Designing a minibinder for a YbjN domain-containing protein

The target is a YbjN domain-containing protein from Bryobacterales.

Target sequence: MTPIETPTIAQIEELLAQNGYEVAELDGNVLRVKDVETSITFQAVLQGNVLYMTVNLTTVPAEAITADLMRLMLAHDNGISTSAFQLYDAGSGRTAVTLNNFCTLQNMGAEDQDDILSLAGYLMADLMEARDLLEAKLKG

Starting binder: SSYDLIGVIAFLESQAGKGMSFEEVLDIIANLLKKTDDDEDVEFAILVAVKIVKKYGYENLSDKNKESYEAMKQKAKDKGMEELLKELENQ

The two are predicted to dock like this:
């Protein structure tokens, strides 16, 4: 039986840094990741063998999060591919709208490296689409 | 652009007491708070930290976690959030 060695945050940091991201360690399990080309910033959280990526899209007054907007965020044809919206109570009558995704890792082999880079790429593509969706609904 | 930690703090809250212990989440949030002076990040971090401490019980915190929590509260007070903090703790 081969022991499973989970990837480390340092291995993930090094991979991202080699692939066009600026990376800062915010904690032993949390990275701040910036795509150099686009200046898009998101965070990655490693918990065991699961790598989560998350970005705050906007924080708005809670009343701006209407039923029509929530329906759009859940609609199968809203243009969001693999990521999920989440709403959080941000205090002071405000709601944070985040976009989130994850992958599972084994050993930082070639498949894991591809999965990490794909996760970041999918999140960024979904973020661009999500911004357009929210801009249309929140600017009214 | 600002340090935008709201998403990661919200994620950590969702894992507290499930995929991560309350103490682990509190420690990570405290470390994140050392990296930011953004008012929005600090306000949200303290909102989450107070909720975690209420669920876990202040008396159940380790000495390290108590120190971390008190440091987070002091940072919020330094940014003028003392009234908010009192409201959160008294809910």
């Amino acid at each position: 039986m081969t022991p499973i060695e989970t990837p480390t945050i340092a291995q993930i940091e090094e991979l991202l840094a080699q692939n066009g991201y600026e990376v800062a360690e915010l904690d032993g399990n949390v990275l701040r990741v910036k795509d150099v080309e686009t200046s898009i910033t998101f965070q990655a959280v490693l918990q065991g063998n699961v790598l989560y990526m998350t970005v705050n899209l906007t924080t708005v007054p809670a009343e701006a999060i209407t039923a029509d907007l929530m329906r759009l965020m859940l609609a199968h044809d809203n243009g969001i591919s693999t990521s999920a919206f989440q709403l959080y109570d941000a205090g002071s009558g405000r709601t944070a709208v985040t976009l989130n995704n994850f992958c599972t890792l084994q050993n930082m082999g070639a498949e894991d490296q591809d999965d990490i880079l794909s996760l970041a790429g999918y999140l960024m593509a979904d973020l661009m689409e999500a911004r357009d969706l929210l801009e249309a609904k929140l600017k009214g | 652009s600002s340090y935008d930690l709201i998403g990661v703090i919200a994620f950590l809250e969702s894992q507290a007491g499930k995929g991560m212990s309350f103490e682990e989440v509190l420690d990570i949030i405290a470390n994140l708070l050392k990296k930011t002076d953004d008012d929005e990040d600090v306000e949200f971090a303290i909102l989450v930290a107070v909720k975690i401490v209420k669920k876990y019980g202040y008396e159940n915190l380790s000495d390290k976690n108590k120190e971390s929590y008190e440091a987070m509260k002091q940072k919020a007070k330094d940014k003028g959030m003392e009234e908010l903090l009192k409201e959160l703790e008294n809910q």

Every structure and effect on binding here is a computer model's estimate, and none has been measured.

Would S2D/L47F change how the binder holds the target? In the starting design, our first baseline, binder S2 has no lasting contact and L47 only grazes target D89, A90 and G91. Yes, the mutant is predicted to bind more strongly. F47 settles against that same stretch, and D2 brushes target K34 and T41. The broad ring probably covers these small residues better, though either substitution could be responsible. Both are carried into the new baseline.

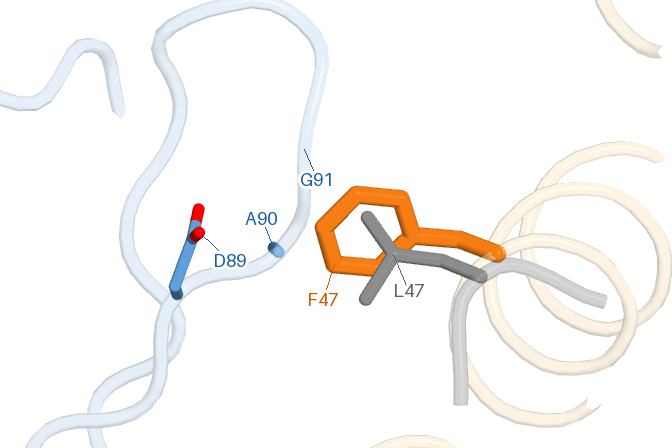
L47F beside target D89, A90 and G91, with the old side chain gray, the new one orange and target residues blue. These views use one predicted model apiece and draw its polar contacts as dashes; the discussion ignores those that don't recur across predictions.

Can you tell me if F44W compromises binding? F44, in the binder's third helix, rests on target A90. Yes, predicted binding is compromised. W44 still meets A90 and binder Y3 reaches target T59, but F47 loses its contact with A90. The larger ring may crowd its neighbor, and F44 stays.

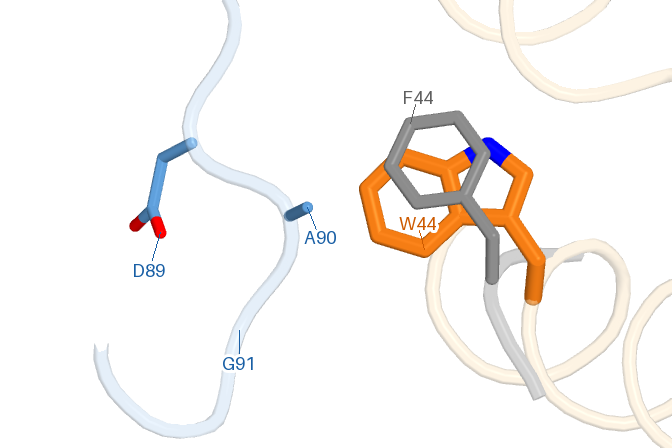
F44W with target D89, A90 and G91.

What is the verdict on A10G/F44L? Binder A10, in the first helix, lies against target Y88, and F44 against A90. Neutral, the model says. The backbone of G10 hydrogen bonds to Y88, while L44 touches both Y88 and A90. Smaller residues seem tolerable here, unless their effects cancel. The baseline is unchanged.

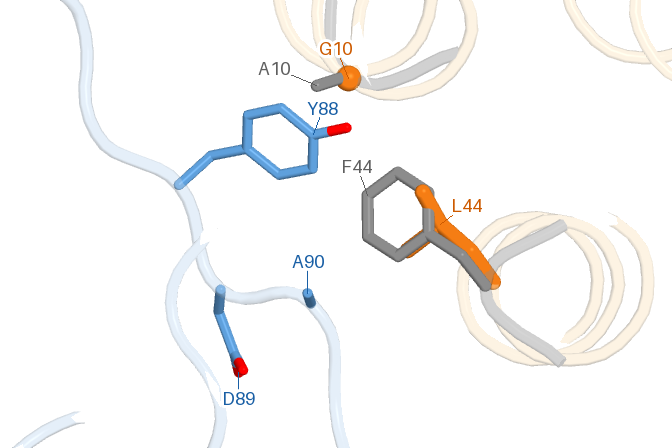
A10G/F44L with target Y88, D89 and A90.

What's the binding outcome of L32A? L32, in the binder's second helix, nestles against target L26 and V30. A predicted reduction. A32 hardly reaches L26 and loses V30. Binder K35 gains a hydrogen bond to the backbone of target E25, but the binder's D27 comes close to the target's like-charged D27. Alanine is probably too short to cover this hydrophobic patch, so L32 stays.

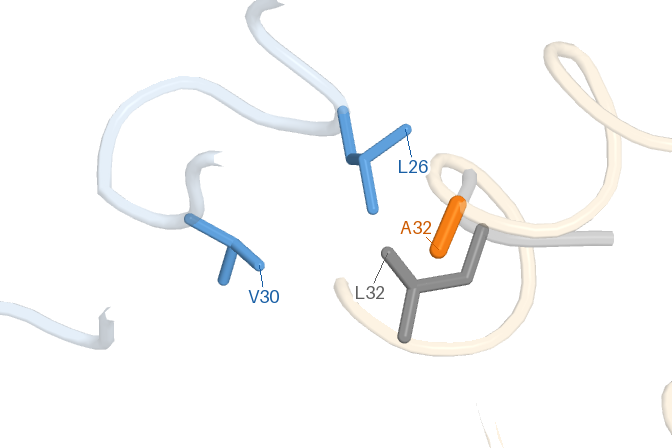
L32A with target L26 and V30.

Is L5A/E43K expected to increase affinity? Binder L5 lightly touches target L26 and Q43, and binder E43 forms a salt bridge with target R94. No, a decrease is expected. Neither new residue holds a contact, though K35 again bonds to the backbone of target E25. Lost hydrophobic surface or a positive charge near R94 could each be the cause. Neither substitution is kept.

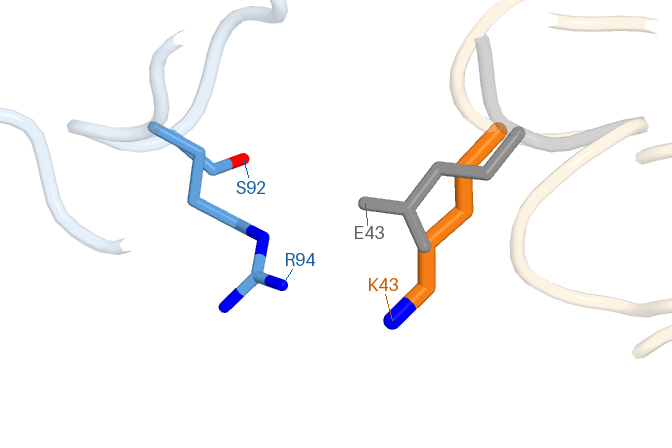
E43K with target S92 and R94.

Would A10N/G19D make any difference to binding? Binder A10 sits against target Y88, and the backbone of G19, in a loop, hydrogen bonds to target Q47. Yes, binding is modelled as weaker. N10 keeps touching Y88, but D19 loses the hydrogen bond and only skims Q47. The loop may need glycine's flexibility, although N10 could share the blame. The baseline stands.

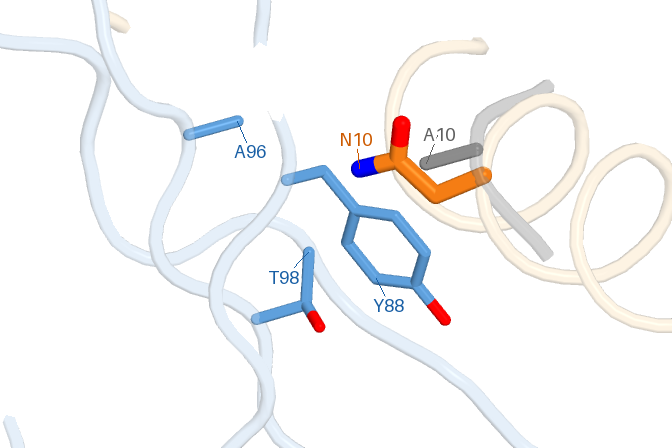
A10N with target Y88, A96 and T98.

Does Y3E compromise binding? Y3, in the binder's opening loop, leans on target R32. It doesn't; it strengthens predicted binding. E3 keeps that contact and adds a salt bridge to R32. An acid is a natural partner for arginine, though removing the bulky ring could matter too. This mutant becomes the baseline.

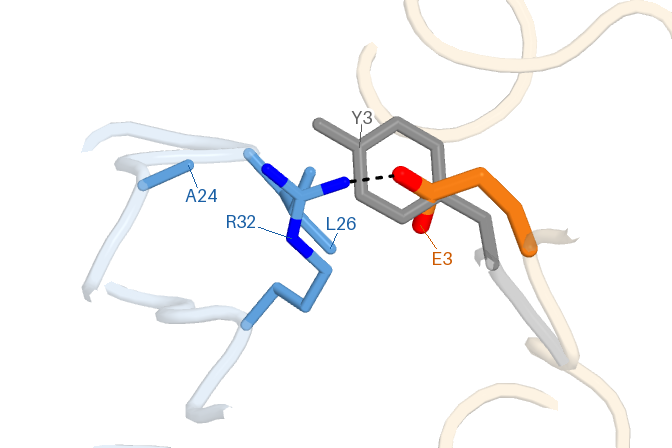
Y3E with target A24, L26 and R32.

And the verdict on E3Q, at the residue that now touches and bridges to target R32? Neutral in the prediction. Q3 makes only glancing contact with R32, and binder K35 picks up the backbone of target E25. Since the uncharged amide does about as well, the earlier gain may owe more to replacing tyrosine with a smaller polar residue than to the salt bridge. E3 stays.

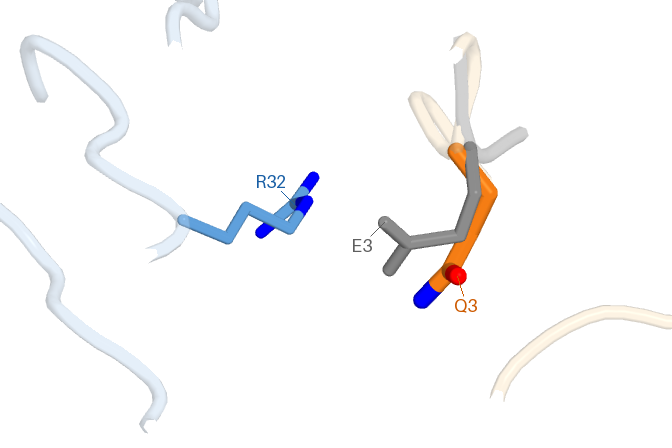
E3Q with target R32.

What happens to binding with E40W/E43N? In the binder's third helix, E40 grazes target T59 and R94, and E43 hydrogen bonds to target S92. A predicted improvement. W40 lies against R94, while N43 has no lasting partner. Elsewhere, binder D2 gains a salt bridge to target K34 and a hydrogen bond to T41, and E3 loses its bridge to R32. Tryptophan offers arginine a favorable flat face, but the credit cannot be divided. Both substitutions join the baseline.

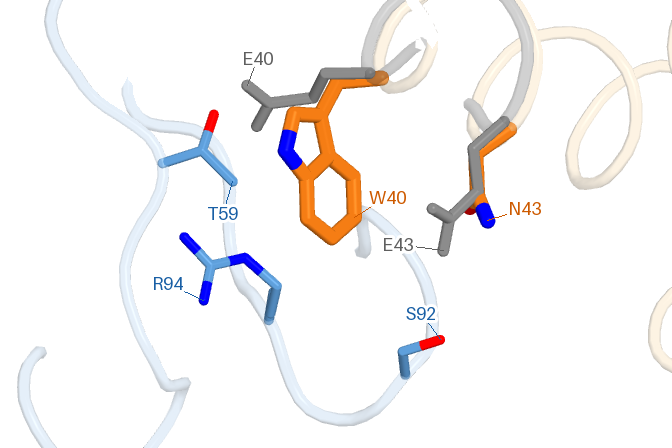
E40W/E43N with target T59, S92 and R94.

Should we expect L32S/W40Q to raise affinity? Binder L32 covers target L26 and V30, and W40 covers R94. No, a large decrease is expected. S32 only brushes target L26 and D27, and Q40 leaves R94 for a faint contact with T59. Binder D2 also slips from K34 toward the backbone of T41 and Q43. Giving up hydrophobic surface at both sites is the likely cost, and the mutant is dropped.

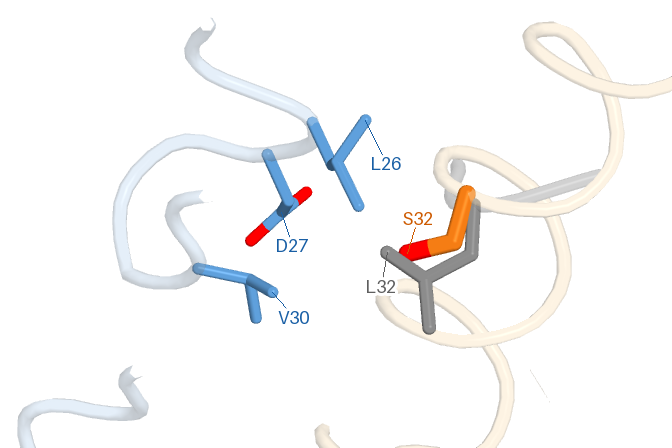
L32S with target L26, D27 and V30.

Would F11L/N43E bind any differently from the baseline? F11, in the binder's first helix, rests on target V45 and Y52, while N43 has no regular contact. Yes, more weakly, by prediction. L11 keeps those partners and adds target T54, and E43 bridges to R94, though binder D2 sits less snugly against K34. The contacts do not readily explain the loss; the aromatic ring may matter, or the return of glutamate. Neither is adopted.

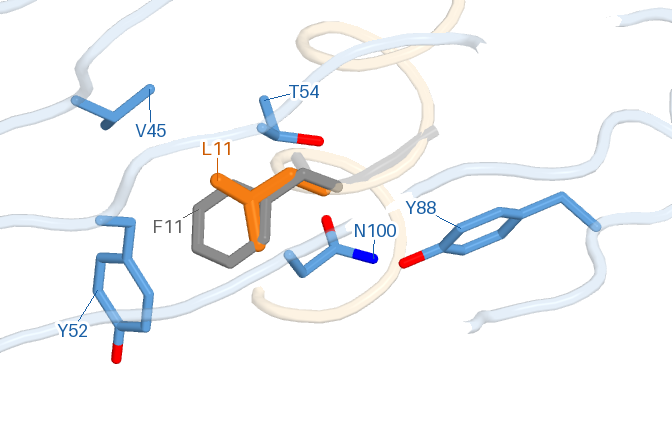
F11L with target V45, Y52 and T54.

Can you tell me whether D4F/N31D harms binding? Binder D4 hydrogen bonds to target N56 and, through its backbone, to Q43; binder N31 hydrogen bonds to target D27. Yes, predicted binding suffers severely. The binder shifts position, with F4 keeping the Q43 bond and lying against target L26, R32 and T41 instead of N56. D31 faces the like charge of target D27, and binder D2 loses K34 and T41. Lost hydrogen bonds and repulsion plausibly both contribute. The baseline stands.

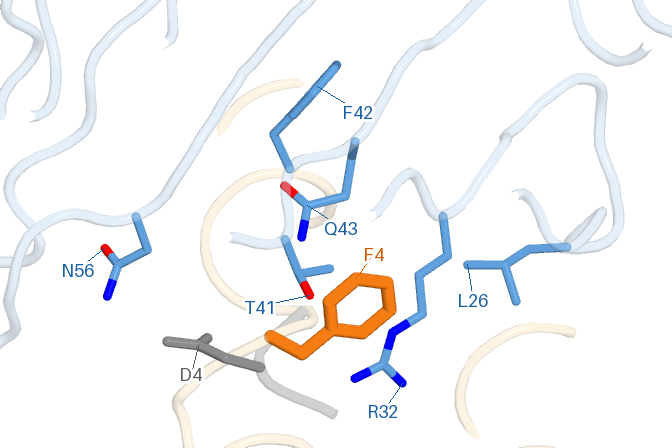
D4F with target L26, R32, T41, Q43 and N56.

What is your verdict on F11R, which replaces the ring resting on target V45 and Y52? Detrimental, according to the model. R11 keeps Y52 and hydrogen bonds to target Q86, but leaves V45. Binder E13 and Q15 gain hydrogen bonds to target Y88 and Q47, respectively. These polar contacts apparently cannot replace a ring on a hydrophobic surface, so F11 stays.

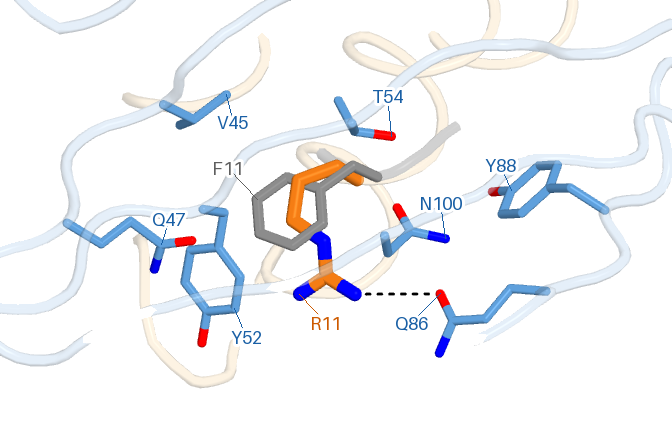
F11R with target V45, Y52 and Q86.

What's the outcome of D2A? Binder D2 forms a salt bridge with target K34 and a hydrogen bond with T41. A reduction in predicted binding. A2 holds on to nothing, and the loss spreads: binder D4 lets go of target N56, and L5 of Q43. The aspartate seems to anchor the whole opening segment, and it is retained.

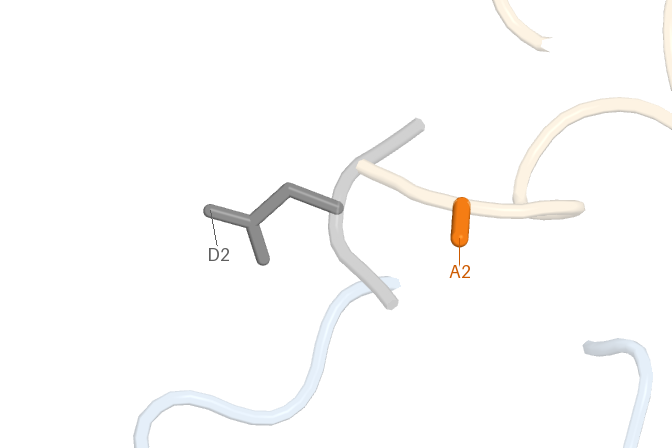
D2A, with the old binder laid onto the new pose and no target residue close enough to be drawn.

Is F47M expected to increase affinity? Binder F47 spans target D89, A90 and G91. No, a decrease is expected. M47 keeps only G91, and binder D2 trades K34 for target R131 while moving its hydrogen bond to the backbone of T41. A slender, flexible chain probably covers this stretch less well than a ring, as leucine's light contact also suggested. F47 stays.

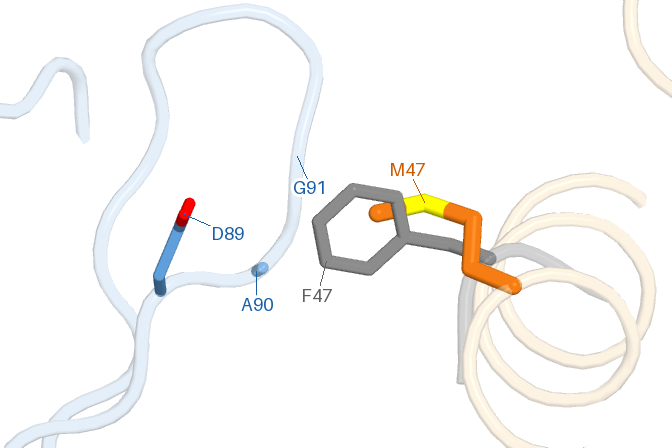
F47M with target D89, A90 and G91.

Would I6L alter binding? I6, in the binder's first helix, sits against target N56. Yes, binding is predicted to be much weaker. L6 touches target T59 instead, and binder D2 loses K34 and T41. The side chains are isomers, so shape is the likely issue: branching close to the backbone may help seat this end of the binder. I6 stays.

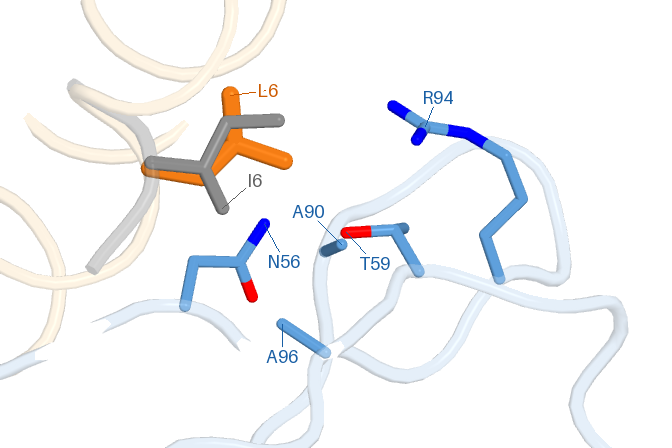
I6L with target N56, T59 and A96.

Does D2S/F11I compromise binding? Binder D2 holds target K34 and T41, and F11 lies on V45 and Y52. Yes, modelled binding is compromised. S2 makes hydrogen bonds with target T41 and Q43 but has no salt bridge, while I11 touches V45, Y52 and T54. Other contacts rearrange, with binder I6 moving from target N56 to A96 and F47 losing A90. Either the missing charge or the missing ring could account for this, and neither change is kept.

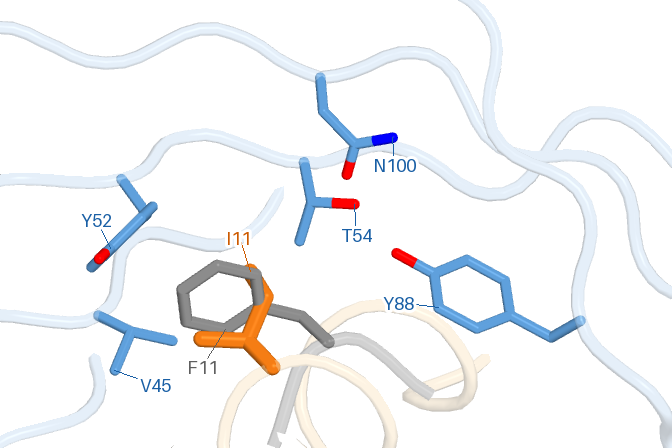
F11I with target V45, Y52 and T54.

What is the verdict on A10W/F11Q? Binder A10 touches target Y88, and F11 touches V45 and Y52. Strongly detrimental in the prediction. The model cannot place the binder with confidence, so there are no reliable new contacts to read. Tryptophan may crowd Y88 while glutamine strips away hydrophobic contact, but that is conjecture. The mutant is set aside.

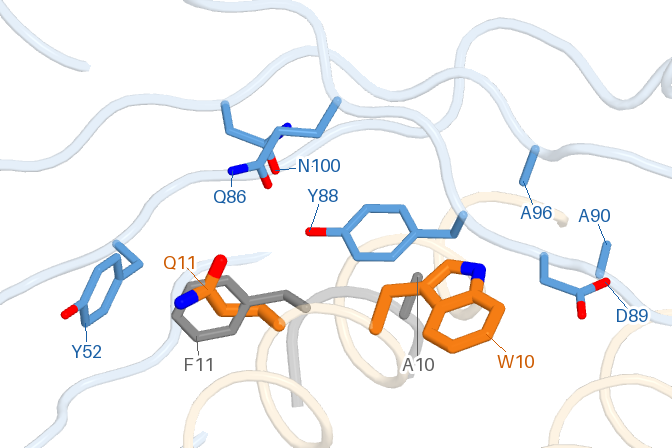
A10W/F11Q with target Y52, Y88 and A90.

The best design is therefore the baseline carrying S2D/Y3E/E40W/E43N/L47F. It is predicted to bind far better than the start, with a confidently modelled interface.

Final binder: SDEDLIGVIAFLESQAGKGMSFEEVLDIIANLLKKTDDDWDVNFAIFVAVKIVKKYGYENLSDKNKESYEAMKQKAKDKGMEELLKELENQ

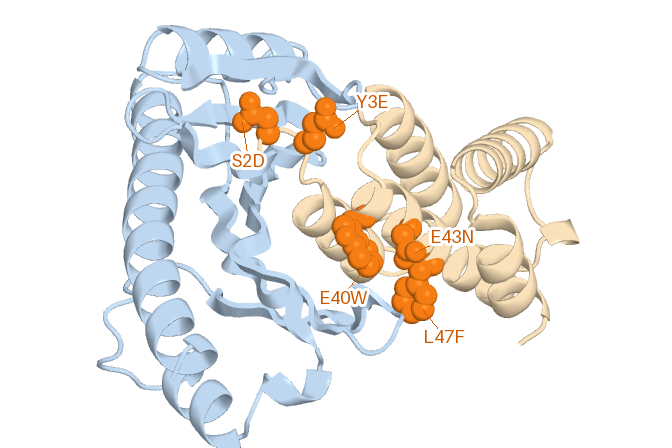
The final complex, with the target pale blue, the binder pale orange and side chains that differ from the start as orange spheres.

So what does this target want from a binder? The predictions favor hydrophobic side chains of the right shape across its strands: isoleucine at binder position 6 against target N56, phenylalanine at 11 against V45 and Y52, leucine at 32 over L26 and V30, and phenylalanine at 47 along D89 to G91. Phenylalanine at 44, and perhaps leucine, suits target A90. Tryptophan at 40 against R94 is favored together with asparagine at 43.

Among polar contacts, they favor aspartate at binder position 2 for target K34 and T41, and glutamate or glutamine at 3 near R32. Binder D4 and N31, bonded to target N56 and D27, also look worth keeping, as do L5, G19 and a small residue at 10, though these were changed only in pairs.

The predictions argue against shrinking binder L32, enlarging F44, swapping I6 for leucine or removing the rings at 11 and 47, and probably against an acid facing target D27. An extra hydrogen bond or salt bridge is no guarantee of better predicted binding.